# A nanobody against a betaproteobacterial copper(I)-binding protein

Target sequence: MNFPGPKSILARYGLAALLAVGAASAVHAQVRVDRAWVRATVPNQSATGTFMRLTAQKDVVLTGAHSPAAGIAEVHLMSMDNGIMRMRAAERVPLKAGQTIELKSGGLHIMMMDLKKQIKTGDSVPLTLSFAAADGTLSRVEASATAGFAPPTR

Starting nanobody (VHH) sequence: QVQLVESGGGLVQAGGSLRLSCAASGFTVPIKMMWWYRQAPGKEREWVAAIDAGGGSTWYADSVKGRFTISRDNAKNTVYLQMNSLKPEDTAVYYCNVEVYFRGGGFVDYWGQGTQVTVSA

The site on this copper(I)-binding protein comprised strands bearing Arg39, Phe51, two histidines and several methionines, with adjoining loops that included Thr41 to Pro43 and Phe149. The nanobody's CDR1 and CDR2 lay against the Val42 loop, its framework met Arg39 and Phe149, and CDR3 reached across the strands. Numbering is sequential along each chain and follows no antibody scheme.

All structures and all changes in binding were computed, and none was checked by measurement. Each step was made on, and compared with, the best design up to that point, here called the working design.

## The Val42 loop and the surroundings of Arg39

Binding after the first edit, W59Y in CDR2, was predicted to be stronger. Tyrosine lay against the target's Val42 and Pro43, as tryptophan had, so either ring could cover this small nonpolar patch. Elsewhere, the backbone of binder Gly106 gained a hydrogen bond to target His76. The local contacts did not explain the gain, but Tyr59 entered the working design.

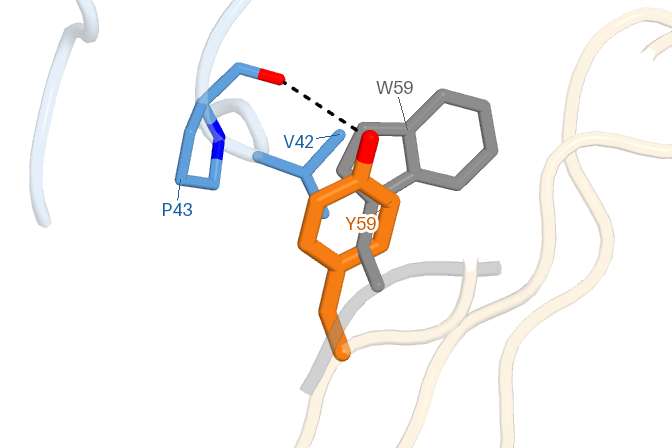
W59Y beside target Val42 and Pro43, with the old side chain gray, the new one orange and target residues blue. The close-ups each come from a single predicted structure, whose polar contacts are dashed; the description keeps to bonds found in a majority of the models.

The F107M variant, altered in CDR3, was predicted to bind far worse. Phe107 had packed against the target's Arg39, Gly49, Phe51, Ser105, His109 and Met111. Methionine kept only the packing on Arg39 and Met111 and a backbone hydrogen bond to His109, and the loop lost its bonds to target Gly106 and His76. A flexible chain apparently could not fill the space that suited a flat ring, and Phe107 stayed.

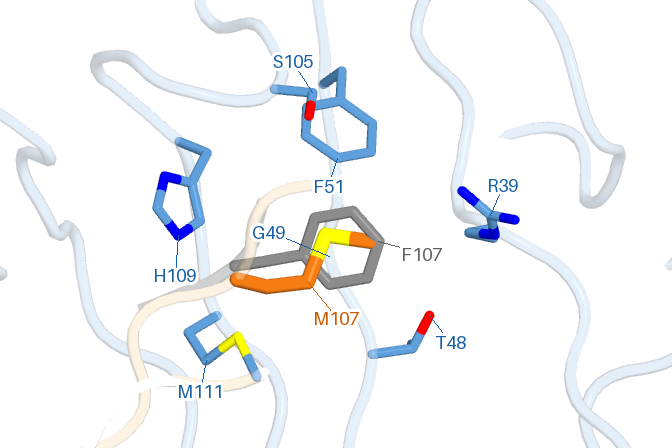
F107M with target Arg39, Gly49, Phe51, Ser105, His109 and Met111.

E99H, also in CDR3, greatly impaired predicted binding. Glu99 had packed on target Arg39 and formed a salt bridge with it, whereas histidine hydrogen-bonded to target Gln45 instead. Binder Trp35 gained contact with Thr41, but Phe107 and Asp109 each lost a contact with target Ser105. The cost may have reflected this wider disturbance more than any single bond, and the edit was dropped.

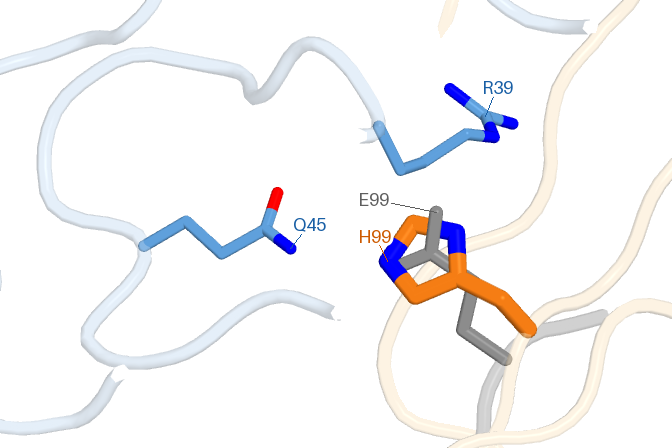
E99H with target Arg39 and Gln45.

The next step combined Y59M, N97D and G104L: a much worse binder, by prediction. No reliable pose emerged, so the new contacts were unknown. The edits had removed the ring over target Val42 and Pro43, charged a CDR3 residue that hydrogen-bonded to Arg39, and enlarged a CDR3 glycine that only grazed Glu74, His76, Met87 and Met113. Their effects could not be separated, and none was kept.

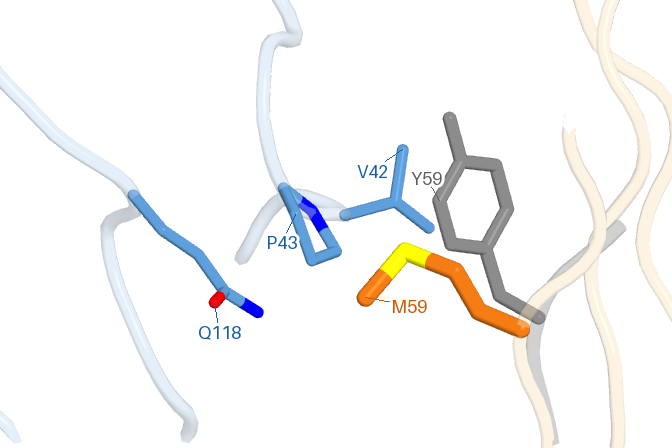
Y59M near target Val42, Pro43 and Gln118, with the variant laid onto the earlier design's pose.

## CDR3 along the histidines and methionines

Y59R, Y101L and G105M together were flagged as probably far looser than the working design. Arg59 still covered target Val42 and Pro43 and added a hydrogen bond to the Pro43 backbone, while Met105 gained contacts with His76 and Met87. Leu101, however, lost the tyrosine's hydrogen bond to target Gln45 and only brushed Met111, and binder Gly106 lost its bond to His76. The added contacts apparently did not offset the losses, and the set was discarded.

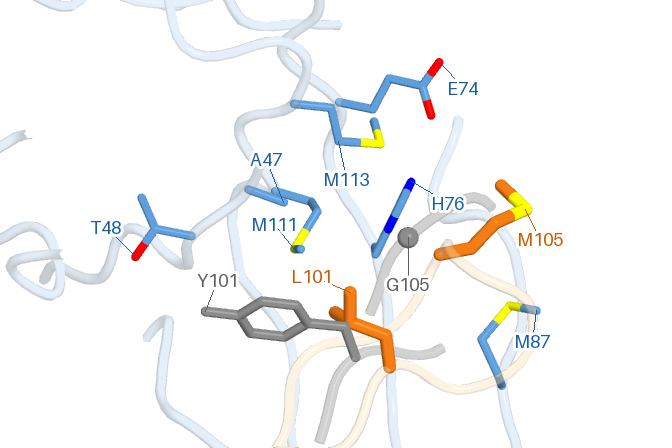
G105M and Y101L with target Ala47, His76, Met87, Met111 and Met113.

Consider next N97L, G106S and F107Y, which were predicted to worsen binding greatly. Leu97 replaced a hydrogen bond to target Arg39 with nonpolar contact, and binder Tyr37 lost its own bond to that arginine. Ser106 pressed against target His76 and Met87 and bonded to His109, while Tyr107 hydrogen-bonded to Arg39 but no longer packed on Ser105 or His109. Rearranged bonding around the arginine and crowding of the loop were both plausible causes. All three edits were set aside.

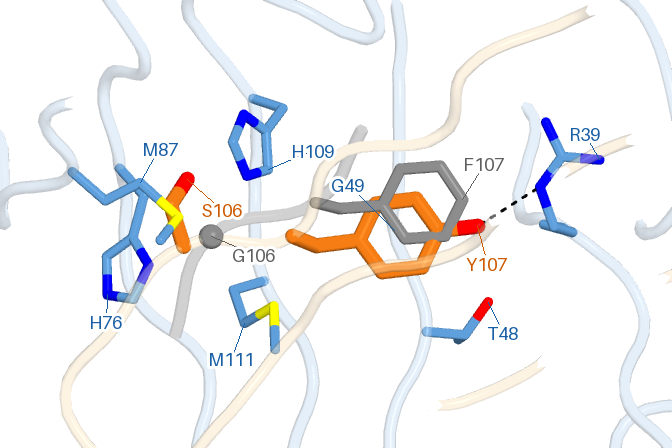
F107Y and G106S with target Arg39, Gly49, His76, Met87, His109 and Met111.

Binding after G106D alone was computed to be far weaker, and no dependable pose was found. Binder Gly106 had bonded to target His76 through its backbone. Glycine takes little room and allows backbone angles that other residues resist, so aspartate may have crowded the site or distorted the loop. The glycine was retained.

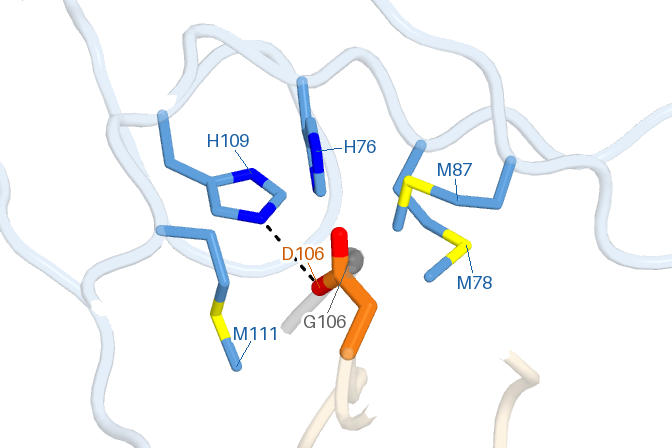
G106D with target His76, Met78, Met87, His109 and Met111.

The R103S variant was expected to bind the target better. Arg103 had scarcely reached target Met87, and serine scarcely reached Met113. Binder Trp35 gained contact with Thr41, while Phe107 lost contact with target Ser105. These shifts offered no clear explanation, although a long, charged side chain without a partner may have been a burden on the loop. Ser103 joined the working design.

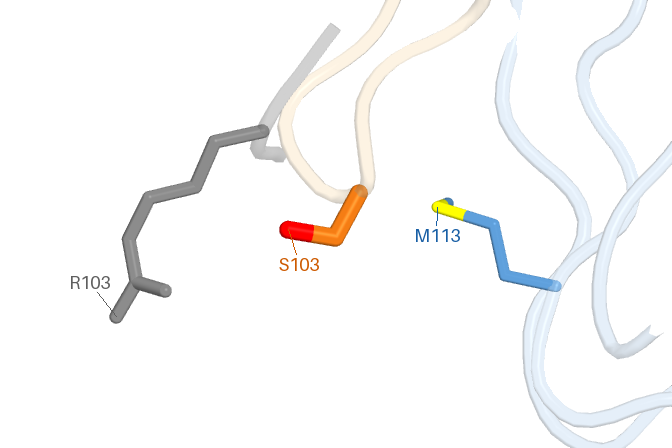
R103S near target Met113.

## The two flanks of CDR3

Y59W, E99Q and D109E together improved predicted binding. The restored Trp59 covered target Val42 and Pro43, without the hydrogen bond to Asn44 that tyrosine had by then acquired. Gln99 gave up the salt bridge and packing with target Arg39 but kept a more recently formed bond to Gln45. The longer Glu109 preserved the aspartate's salt bridge to Arg39 and backbone bond to target Ser105, exchanging a side-chain bond to that serine for packing on the arginine.

Binder Thr28 and Gly105 also gained hydrogen bonds, to the Met85 backbone and to His76 respectively, while contacts with target Gly106 were lost. One well-placed carboxylate may have sufficed for Arg39, though no edit could be credited alone. All three were carried forward.

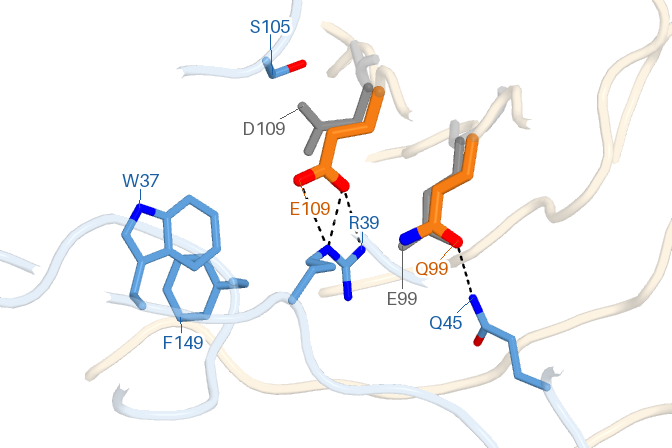
D109E and E99Q with target Trp37, Arg39, Gln45, Ser105 and Phe149.

V108A: no appreciable change in predicted binding. Valine had touched target Met78 and Met87, whereas alanine reached only Met78, and binder Thr28 picked up contact with Ile84. The extra nonpolar bulk seemed dispensable, but without a gain the working design kept Val108.

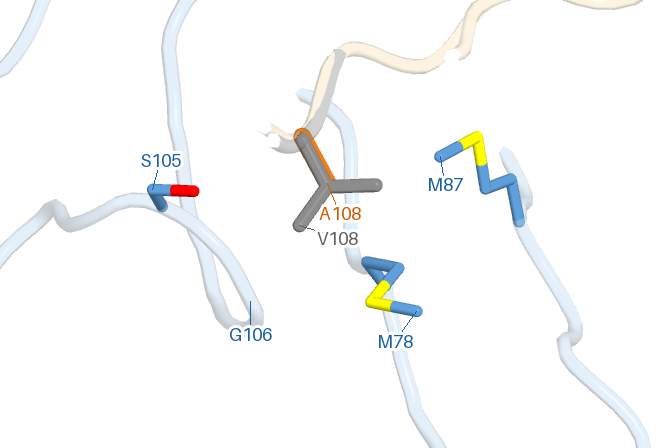
V108A with target Met78, Met87, Ser105 and Gly106.

The combination of G106S, V108A and E109D was flagged as probably much looser than the working design. Ser106 packed on target Met87, which glycine had only skimmed, and Ala108 again reached only Met78. Asp109 kept the glutamate's contacts with target Arg39 and Ser105, but binder Gln99 lost its bond to Gln45. Since V108A alone had been neutral and G106D costly, suspicion fell on the serine, without clearing the shorter acid. The set was not adopted.

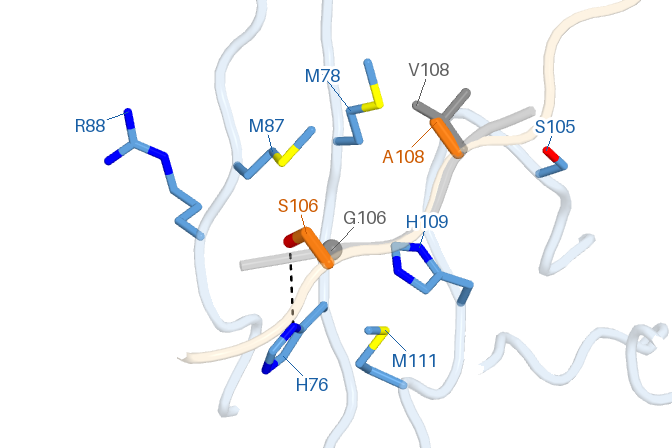
G106S and V108A with target His76, Met78, Met87, His109 and Met111.

## The Met85 edge

Consider F27M, S103I and Y110A, which together worsened modelled binding severely. Phe27 in CDR1 and Tyr110 in CDR3 had both rested on target Met85, and Ser103 had been marginally near Met113. None of the replacements held a steady contact, and binder Thr28 lost its bond to the Met85 backbone. Aromatic rings pair well with methionine sulfur, so removing both was a plausible cause, although no edit was isolated. The working design stood.

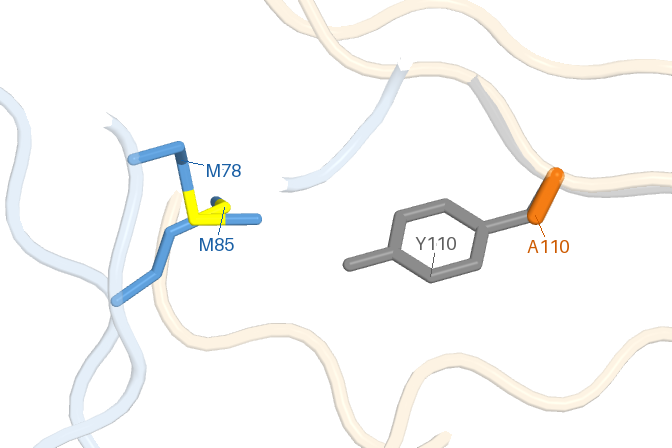
Y110A with target Met78 and Met85.

## The CDR3 turn and the polar contacts beside it

Binding after G106N was predicted to be far weaker, with no trustworthy pose. Binder Gly106 had sat just within reach of target His76, Met87, His109 and Met111. Because neutral asparagine fared badly too, charge alone seemed an unlikely explanation for the earlier aspartate result. Glycine stayed.

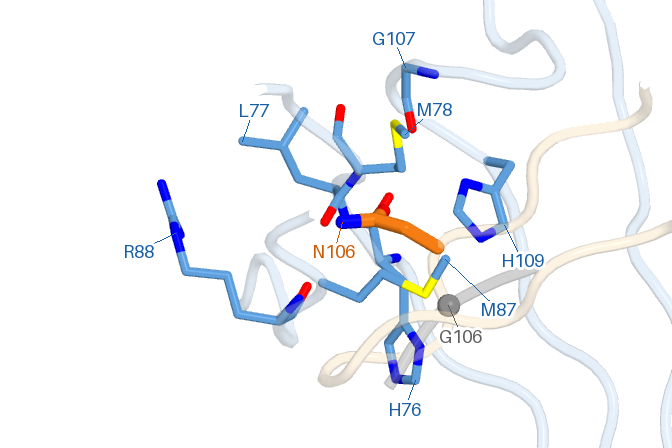
G106N near target His76, Met78, Met87 and His109, with the variant laid onto the earlier design's pose.

The G106R variant was also predicted to bind far worse, and it could not be placed with confidence. Acidic, neutral and basic replacements had now all fared poorly in the same spot beside the target's histidines. This suggested that the position needed glycine's small size or backbone freedom, and it was left unchanged.

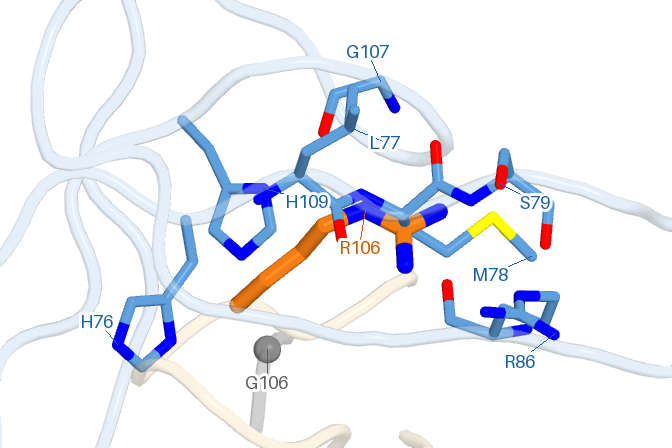
G106R near target His76, Leu77, Met78 and His109, with the variant laid onto the earlier design's pose.

Y101F, G106N and F107Y together sharply impaired predicted binding and left the pose uncertain. Tyr101 had packed on target Ala47 and Met111, and Phe107 on Arg39, Thr48, Gly49 and Phe51. G106N had been very costly alone, so the result said little about removing a hydroxyl from one ring or adding one to the other. None was kept.

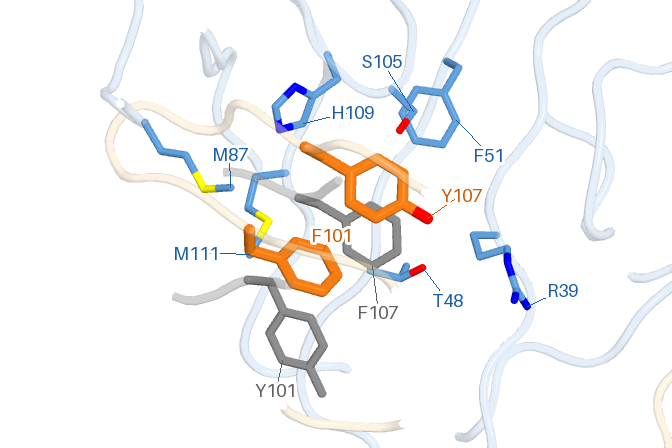
F107Y and Y101F near target Arg39, Phe51, His109 and Met111, with the variant laid onto the earlier design's pose.

N97F, Y101K and F107I: a far worse binder in the prediction, again without a reliable pose. These edits removed the asparagine bonded to target Arg39, put a charge where tyrosine had met nonpolar Ala47 and Met111, and replaced the ring beside Phe51 with a branched chain. Any of them could have been responsible, and all were dropped.

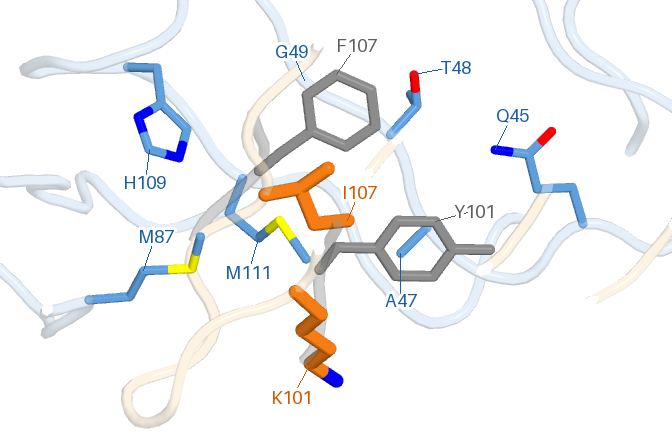
F107I and Y101K near target Ala47, Gly49, His109 and Met111, with the variant laid onto the earlier design's pose.

Q99E was flagged as probably far looser than the working design, and its pose was unresolved. Gln99 had hydrogen-bonded to target Gln45. Glutamate had been tolerated here alongside binder Asp109, but with the longer Glu109 on target Arg39, the two carboxylates may have repelled each other or competed for the arginine. Gln99 was retained.

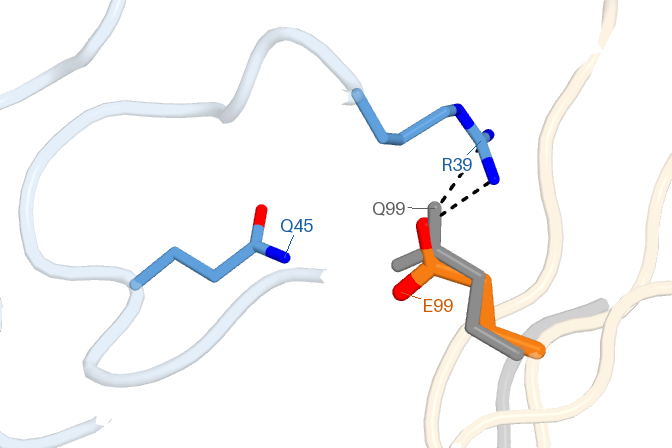
Q99E with target Arg39 and Gln45.

## The complex as a whole

The best design came from the ninth step and differed from the start by E99Q, R103S and D109E, position 59 having returned to tryptophan. It was predicted to bind far better than the starting nanobody, with a confidently modelled interface.

Final sequence: QVQLVESGGGLVQAGGSLRLSCAASGFTVPIKMMWWYRQAPGKEREWVAAIDAGGGSTWYADSVKGRFTISRDNAKNTVYLQMNSLKPEDTAVYYCNVQVYFSGGGFVEYWGQGTQVTVSA

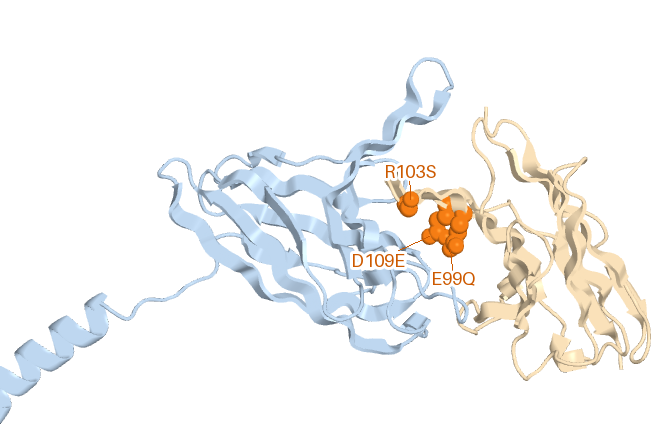
The whole final complex, with the target pale blue, the binder pale orange and the side chains that differ from the start as orange spheres.

## What the target asks of a binder

The predictions favored an interface organized around target Arg39, with a salt bridge from binder Glu109, hydrogen bonds from Tyr37 and Asn97, and a neutral Gln99 turned toward target Gln45. They also favored phenylalanine at binder position 107, against target Gly49 and Phe51, preceded by glycine at 106.

Aromatic residues covered the surrounding nonpolar patches: binder Trp59 or Tyr59 on Val42 and Pro43, Tyr101 on Ala47 and Met111, and Phe27 and Tyr110 on Met85. Support for these rings came largely from combined edits and was less certain. Serine was preferred to arginine at binder position 103, while 108 accepted valine or alanine.

The changes to avoid, by these predictions, were any side chain at binder position 106, loss of the ring at 107, and histidine at 99 or glutamate there alongside Glu109.